# Side-chain swaps in a nanobody against an RelE-like nuclease domain

The target was a Phage-Barnase-EndoU-ColicinE5/D-RelE like nuclease 2 domain-containing protein, possibly just one domain of it.

Target sequence: MAGQIDLVVVTLEDPDYVIQGWDDEIIALKEYHPINSRETYLVVVYKNEENGFVITSFMTTKPDKIIKRGIIWKKLPEK

Starting nanobody (VHH): DVQLQASGGGSVQAGGSLRLSCVASQNISSFYAVGWYRQVPGSQRERVALIFRRLILYAGSVEGRFTISRDNAKNSIYLQMNNLKPEDSAVYYCRAHYGRAYWGQGTQVTVSS

Modelled complex:
Amino acid sequence: MAGQIDLVVVTLEDPDYVIQGWDDEIIALKEYHPINSRETYLVVVYKNEENGFVITSFMTTKPDKIIKRGIIWKKLPEK
Amino acid sequence: DVQLQASGGGSVQAGGSLRLSCVASQNISSFYAVGWYRQVPGSQRERVALIFRRLILYAGSVEGRFTISRDNAKNSIYLQMNNLKPEDSAVYYCRAHYGRAYWGQGTQVTVSS
Repeated sequence: MAGQIDLVVVTLEDPDYVIQGWDDEIIALKEYHPINSRETYLVVVYKNEENGFVITSFMTTKPDKIIKRGIIWKKLPEK
Repeated sequence: DVQLQASGGGSVQAGGSLRLSCVASQNISSFYAVGWYRQVPGSQRERVALIFRRLILYAGSVEGRFTISRDNAKNSIYLQMNNLKPEDSAVYYCRAHYGRAYWGQGTQVTVSS
């Protein structure tokens, strides 16, 4: 999992969605295309404080339950 | 479009300090993320200090020496760089994320021994 740290930071700095978590948690969500072209999202949950941290990260092919929590921010389509 | 203007670079002796500033063309309080990156010729741009909403992350090489901050009233993002080392020499870029990524032009930091 050491090689996945960079994907966590990439997801944080350039997400497709930013979703309201529980309490002071925020969820960043970014799609990645694996070799099979199946849509896969990296989910990064972090504590939204100056001295916060990444709580957990995981891949999912079913982001809808997360997105339904409430979108704070969504990436704009390319012009 | 968001425009970013970075300034504050210069030449200093090792152990010295510099403060970089980045002024945005619109209200930064709505920005999802802001940060400072740096690049030396021939290398990829590397992360220095990032803010995601309120979460602050630093590169290990600068933690304890650099402080990122933002002032929403001045639409400005800052990088206070203390105890500078020659390996901190690079072109520093500010970046903001609001719908998509926007980059400032670089400002050169040169630290001599």

Numbering runs sequentially along each chain rather than following an antibody scheme. All structures and binding outcomes here were computed, and none was measured.

The target site combined a helix bearing V9, L12 and E13, the loop residues D14 and P15, strand residues including Y46 and W73, and loops around E50 and L76. The binder's Y32 and F52 lay against L12, while its framework residues Y37 and R47 engaged E13. CDR2 ran along the E50 loop, and CDR3 reached from E13 to the L76 loop.

## Variant 1: R54I+R95I

With R54I in CDR2 and R95I in CDR3, the nanobody was predicted to bind far worse than the start. Binder R54 had made backbone hydrogen bonds with target N48 and E50, and R95 had bonded to the backbone of target E13. The variant could not be placed reliably. Removing two positive charges beside an acidic surface was a plausible cause.

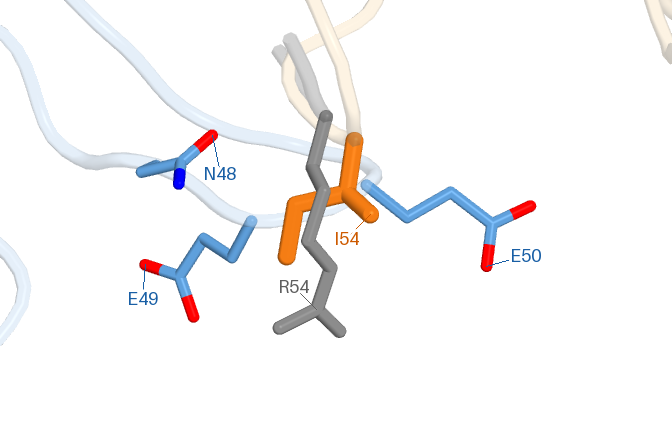
R54I beside target N48, E49 and E50, with the old side chain gray, the new one orange and target residues blue. The close-ups each come from a single predicted structure, whose polar contacts are dashed; the description keeps to bonds found in a majority of the models.

## Variant 2: L57N+H97D

The modelled interface deteriorated sharply with L57N+H97D. In CDR2, L57 had only grazed target L12, whereas H97 in CDR3 had hydrogen-bonded to target D14 and rested against W73. No dependable new contacts emerged, but an aspartate facing D14 would probably be repelled.

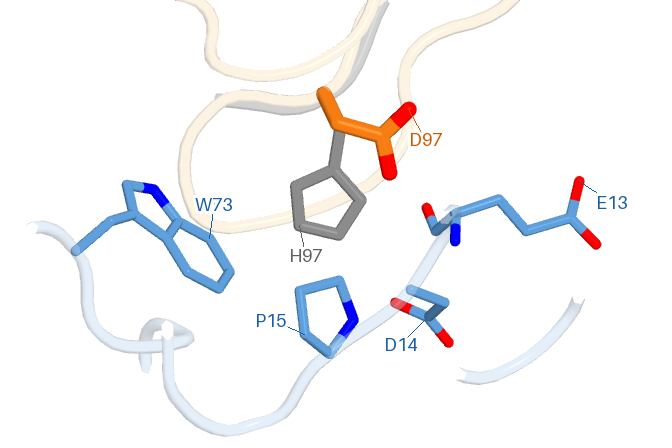
H97D laid onto the earlier pose, near target E13, D14, P15 and W73.

## Variant 3: L55I+I56Y

The CDR2 pair L55I+I56Y made predicted binding much worse. Binder L55 had sat against target Y46 and G52, and I56 against E50. Isoleucine branches closer to the backbone than leucine and may have fitted poorly, although the uncertain model could not separate this from the tyrosine's bulk.

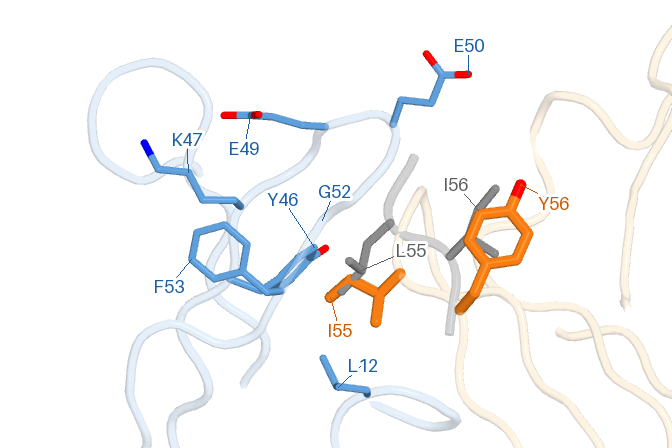
L55I+I56Y with target residues including Y46, E50, G52 and F53.

## Variant 4: L55R+R95Y

L55R+R95Y was also predicted to bind far worse, with no settled position on the target. It put a charge where leucine had covered target Y46 and G52, and removed the arginine that bonded to the E13 backbone. Either change could have been costly.

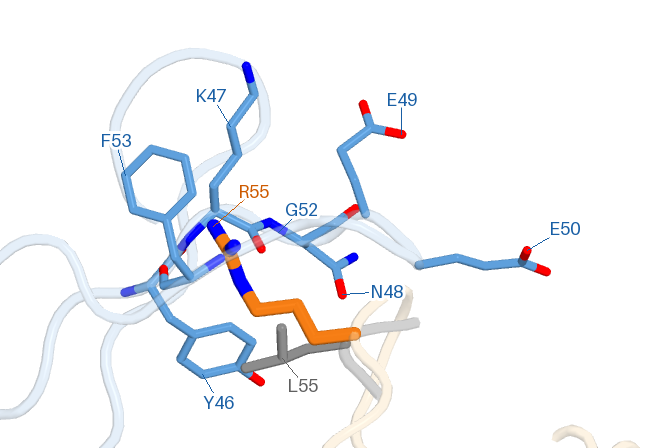
L55R laid onto the earlier pose, near target Y46, E50, G52 and F53.

## Variant 5: L55F+G99Q

With L55F+G99Q the modelled interface improved, and this variant replaced the start as the running best. Binder F55 kept leucine's contacts with target Y46 and G52 and also reached F53, suggesting that a broad ring suited this aromatic patch.

In CDR3, Q99 retained glycine's backbone-to-backbone hydrogen bond with target L76 and added packing against it. Next door, the backbone of binder Y98 gained a bond to target W73. Both swaps were carried forward, and neither could be credited alone.

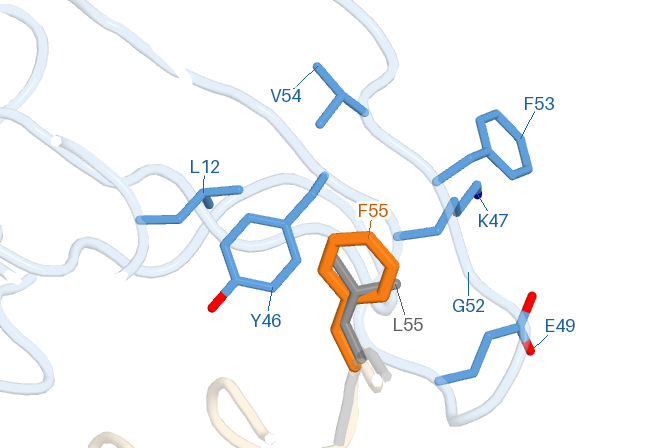
L55F among target residues including Y46, G52 and F53.

## Variant 6: I56H+Y58M

Adding I56H+Y58M in CDR2 left predicted binding about the same, so the running best stood. Like isoleucine, H56 lay against target E50 and shared a backbone hydrogen bond with it, an interaction that needs no particular side chain. Neither tyrosine nor methionine at binder position 58 touched the target consistently.

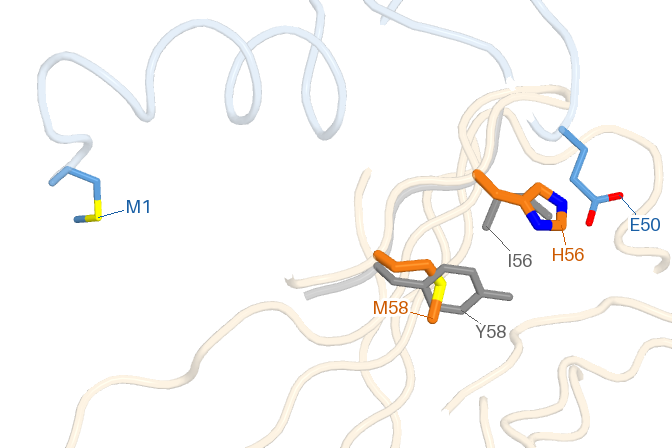
I56H+Y58M with target M1 and E50.

## Variant 7: I56D+Y58F

At the same positions, I56D+Y58F caused a large deterioration in the modelled interface. The binder's placement became doubtful, but aspartate would have brought a negative charge next to target E50. Since the previous variant had tolerated histidine there, along with the loss of Y58, repulsion seemed the likeliest explanation.

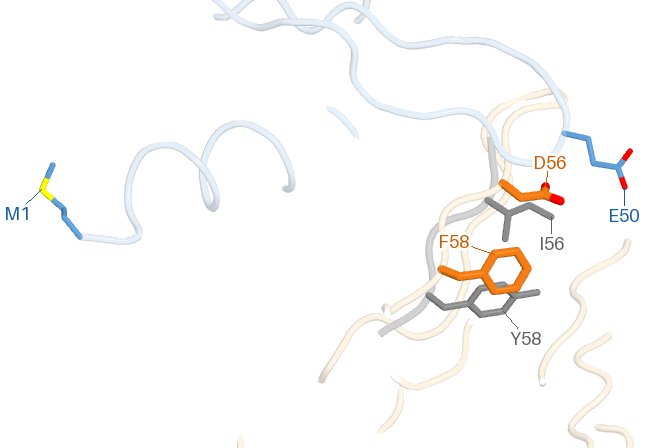
I56D+Y58F with target M1 and E50.

## Variant 8: Y32F+H97D

Predicted binding fell far below the running best with Y32F+H97D, and no trustworthy complex resulted. Y32 in CDR1 had nestled among target L12, P15, V18 and W73 while hydrogen-bonding to the L12 backbone. Phenylalanine lacks the hydroxyl for that bond. However, D97 again replaced the histidine bonded to target D14, so the hydroxyl's own worth remained unknown.

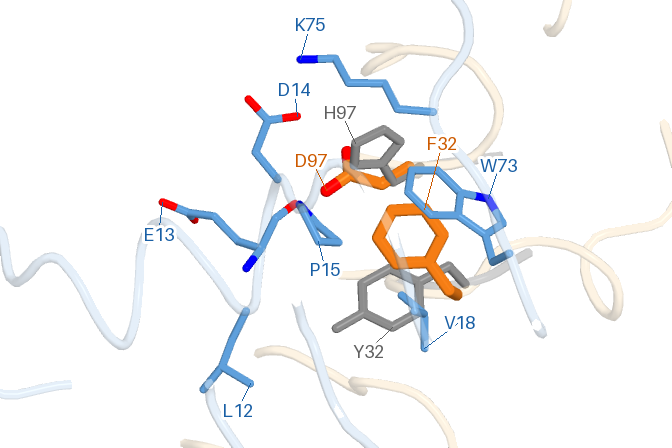
Y32F+H97D laid onto the earlier pose, near target L12, D14, P15, V18 and W73.

## Variant 9: R53V+Y58W

The CDR2 swaps R53V+Y58W were predicted to make binding much worse. Binder R53 had only brushed target Y46, N48 and I72, and Y58 had no steady partner. These sparse contacts did not explain why the variant lost a clear placement.

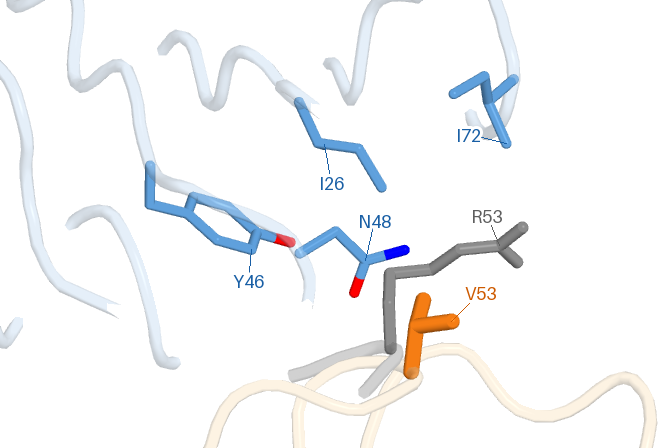
R53V near target I26, Y46, N48 and I72.

## Variant 10: R54P+Y58P

Two prolines, R54P+Y58P, made the modelled interface deteriorate severely. Binder R54 had used its backbone to bond with target N48 and E50. Proline has no amide hydrogen to donate and restricts backbone shape, so either swap might have distorted CDR2, though the model was too uncertain to show it.

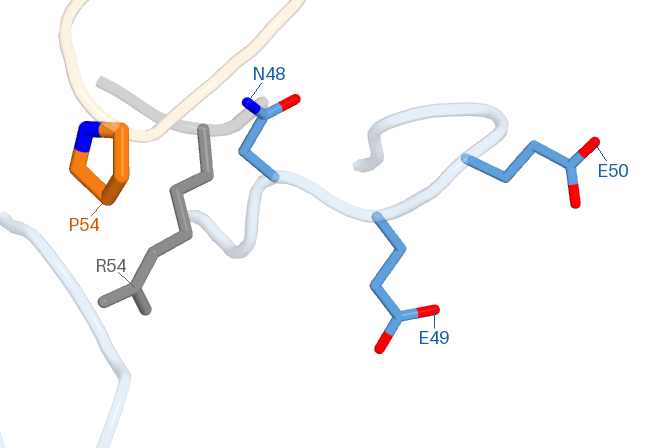
R54P beside target N48, E49 and E50.

## Variant 11: L50F+R54Y

L50F+R54Y, both in CDR2, gave far worse predicted binding and an unresolved orientation. Binder L50 had scarcely reached target E13, while R54 had lain along N48 and E49. Tyrosine removed a positive charge from beside that acidic loop, and the larger F50 may have crowded its neighbours.

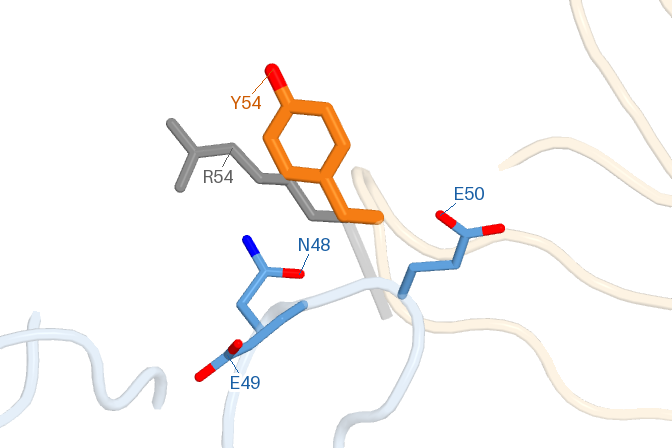
R54Y beside target N48, E49 and E50.

## Variant 12: R54A+R95M

The modelled interface deteriorated greatly with R54A+R95M, leaving no reliable contacts to inspect. Alanine would offer little packing against target N48 and E49, and methionine could not donate arginine's hydrogen bond to the E13 backbone. Together with variant 1, this suggested that nonpolar side chains were poor substitutes for at least one of these arginines.

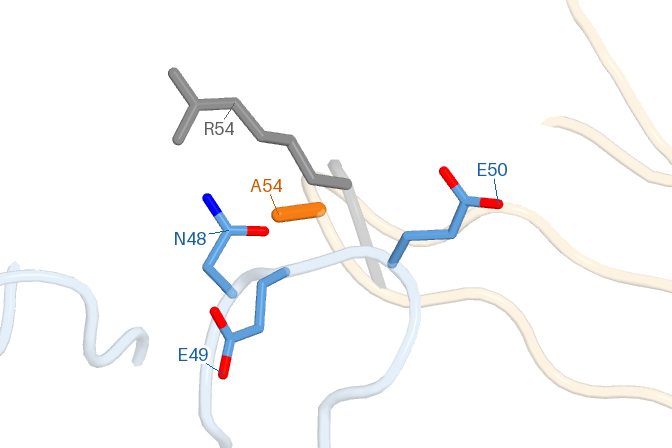
R54A laid onto the earlier pose, beside target N48, E49 and E50.

## Variant 13: R95Y+Q99F

In CDR3, R95Y+Q99F was predicted to bind far worse than the running best. Binder Q99 had held target L76 through packing and a backbone bond, both of which phenylalanine could in principle supply. Losing R95's bond to target E13 was therefore the stronger suspect, though no credible structure confirmed it.

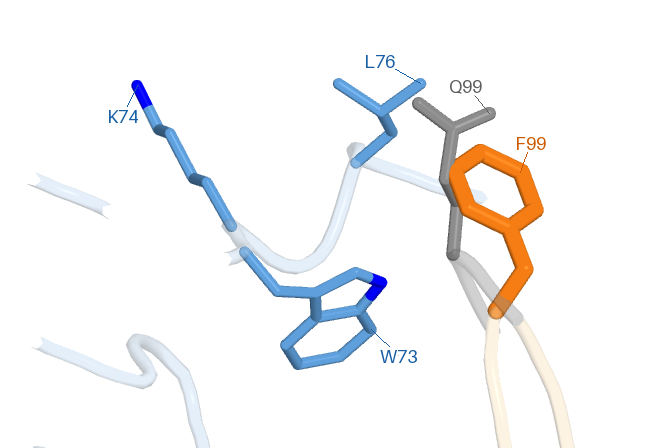
Q99F near target W73, K74 and L76.

## Variant 14: R95H+Q99I

R95H+Q99I likewise brought a steep drop in predicted binding, with the nanobody's position ill defined. Histidine is shorter than arginine and usually neutral, so it may not have reached the target's E13 backbone. Branched I99 could also have disturbed the backbone pairing with target L76.

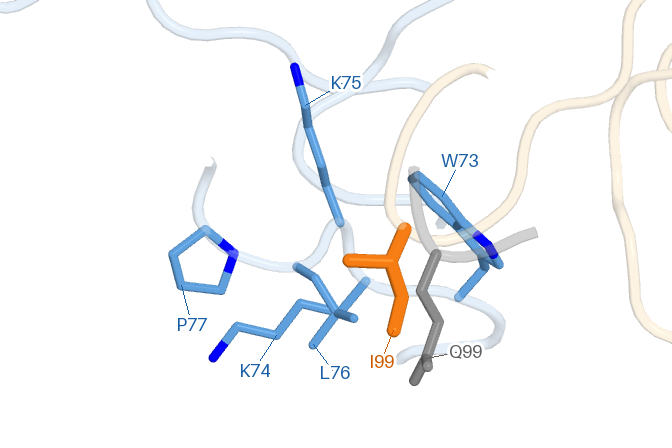
Q99I laid onto the earlier pose, near target W73, K74, K75, L76 and P77.

## Variant 15: H97N+Y98A

The CDR3 pair H97N+Y98A was predicted to bind better and became the running best. Binder H97 had bonded to target D14 and touched W73, whereas N97 hydrogen-bonded to the E13 backbone. Meanwhile, binder R95 gained a salt bridge with D14. A98 kept the backbone bond to target W73, which evidently did not need the tyrosine ring.

A small, neutral amide may have left D14 available to R95, where the similarly sized aspartate in variants 2 and 8 would have repelled it. The two swaps were not tested separately, and both were carried forward.

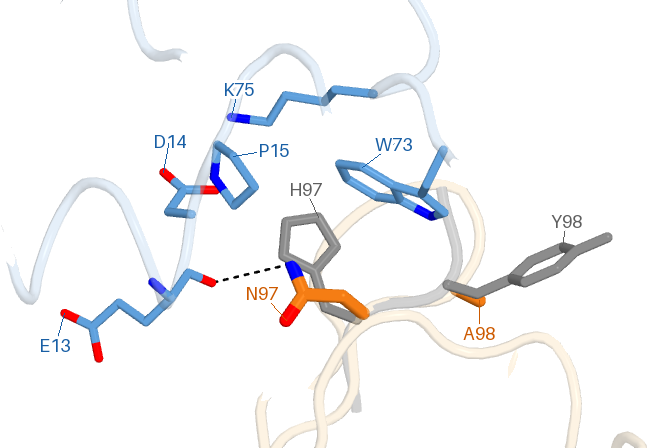
H97N+Y98A with target E13, D14, P15, W73 and K75.

## Variant 16: F52Y+R100N

Against this running best, F52Y+R100N made the modelled interface deteriorate sharply. F52 in CDR2 had pressed against target L12, E13 and Y46, and R100 in CDR3 had formed a salt bridge with target E78. No convincing arrangement remained. Burying a hydroxyl, losing the charge pair, or both could have been responsible.

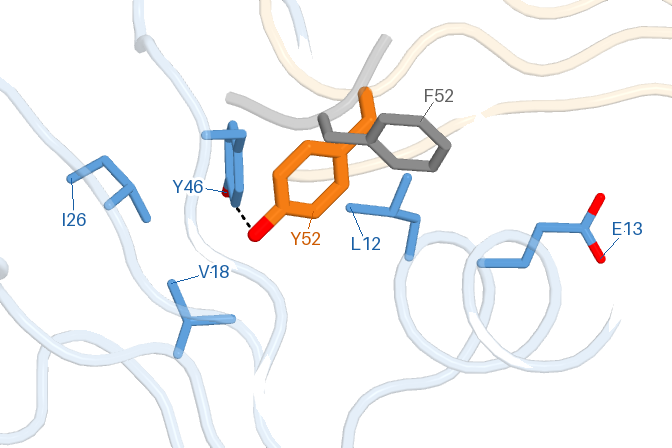
F52Y among target L12, E13, V18, I26 and Y46.

## The final design and what the target favors

The overall best was variant 15, carrying L55F+H97N+Y98A+G99Q. It was predicted to bind far better than the start, with moderate confidence in its modelled interface.

Final sequence: DVQLQASGGGSVQAGGSLRLSCVASQNISSFYAVGWYRQVPGSQRERVALIFRRFILYAGSVEGRFTISRDNAKNSIYLQMNNLKPEDSAVYYCRANAQRAYWGQGTQVTVSS

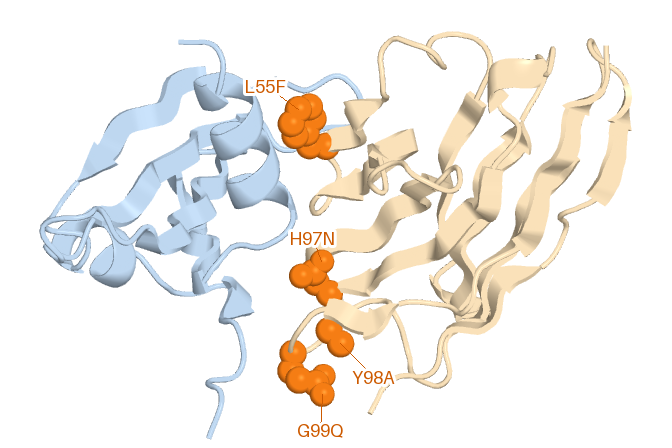
The whole final complex, with the target pale blue, the binder pale orange and side chains that differ from the start as orange spheres.

The predictions favored aromatic packing flanked by positive charge. Binder Y32 and F52 covered the surface around target L12, and F55 met target Y46, G52 and F53. Binder R47 paired with target D6 and E13, R95 with D14, and R100 with E78, while Y37 hydrogen-bonded to E13 and R54 lay along the acidic E49 and E50 loop.

Backbone hydrogen bonds secured the edges, through binder positions 54 and 56 in CDR2 and 98 and 99 in CDR3. Isoleucine or histidine served at 56, and the favored CDR3 combined a neutral amide at 97, a small alanine at 98 and glutamine at 99.

The predictions disfavored variants with aspartate at binder position 56 or 97, isoleucine or arginine at 55, prolines in CDR2, or any tested replacement of Y32, F52 or the arginines at 53, 54, 95 and 100. Because every swap came paired with another, these cautions were best supported where they recurred, especially for R54 and R95.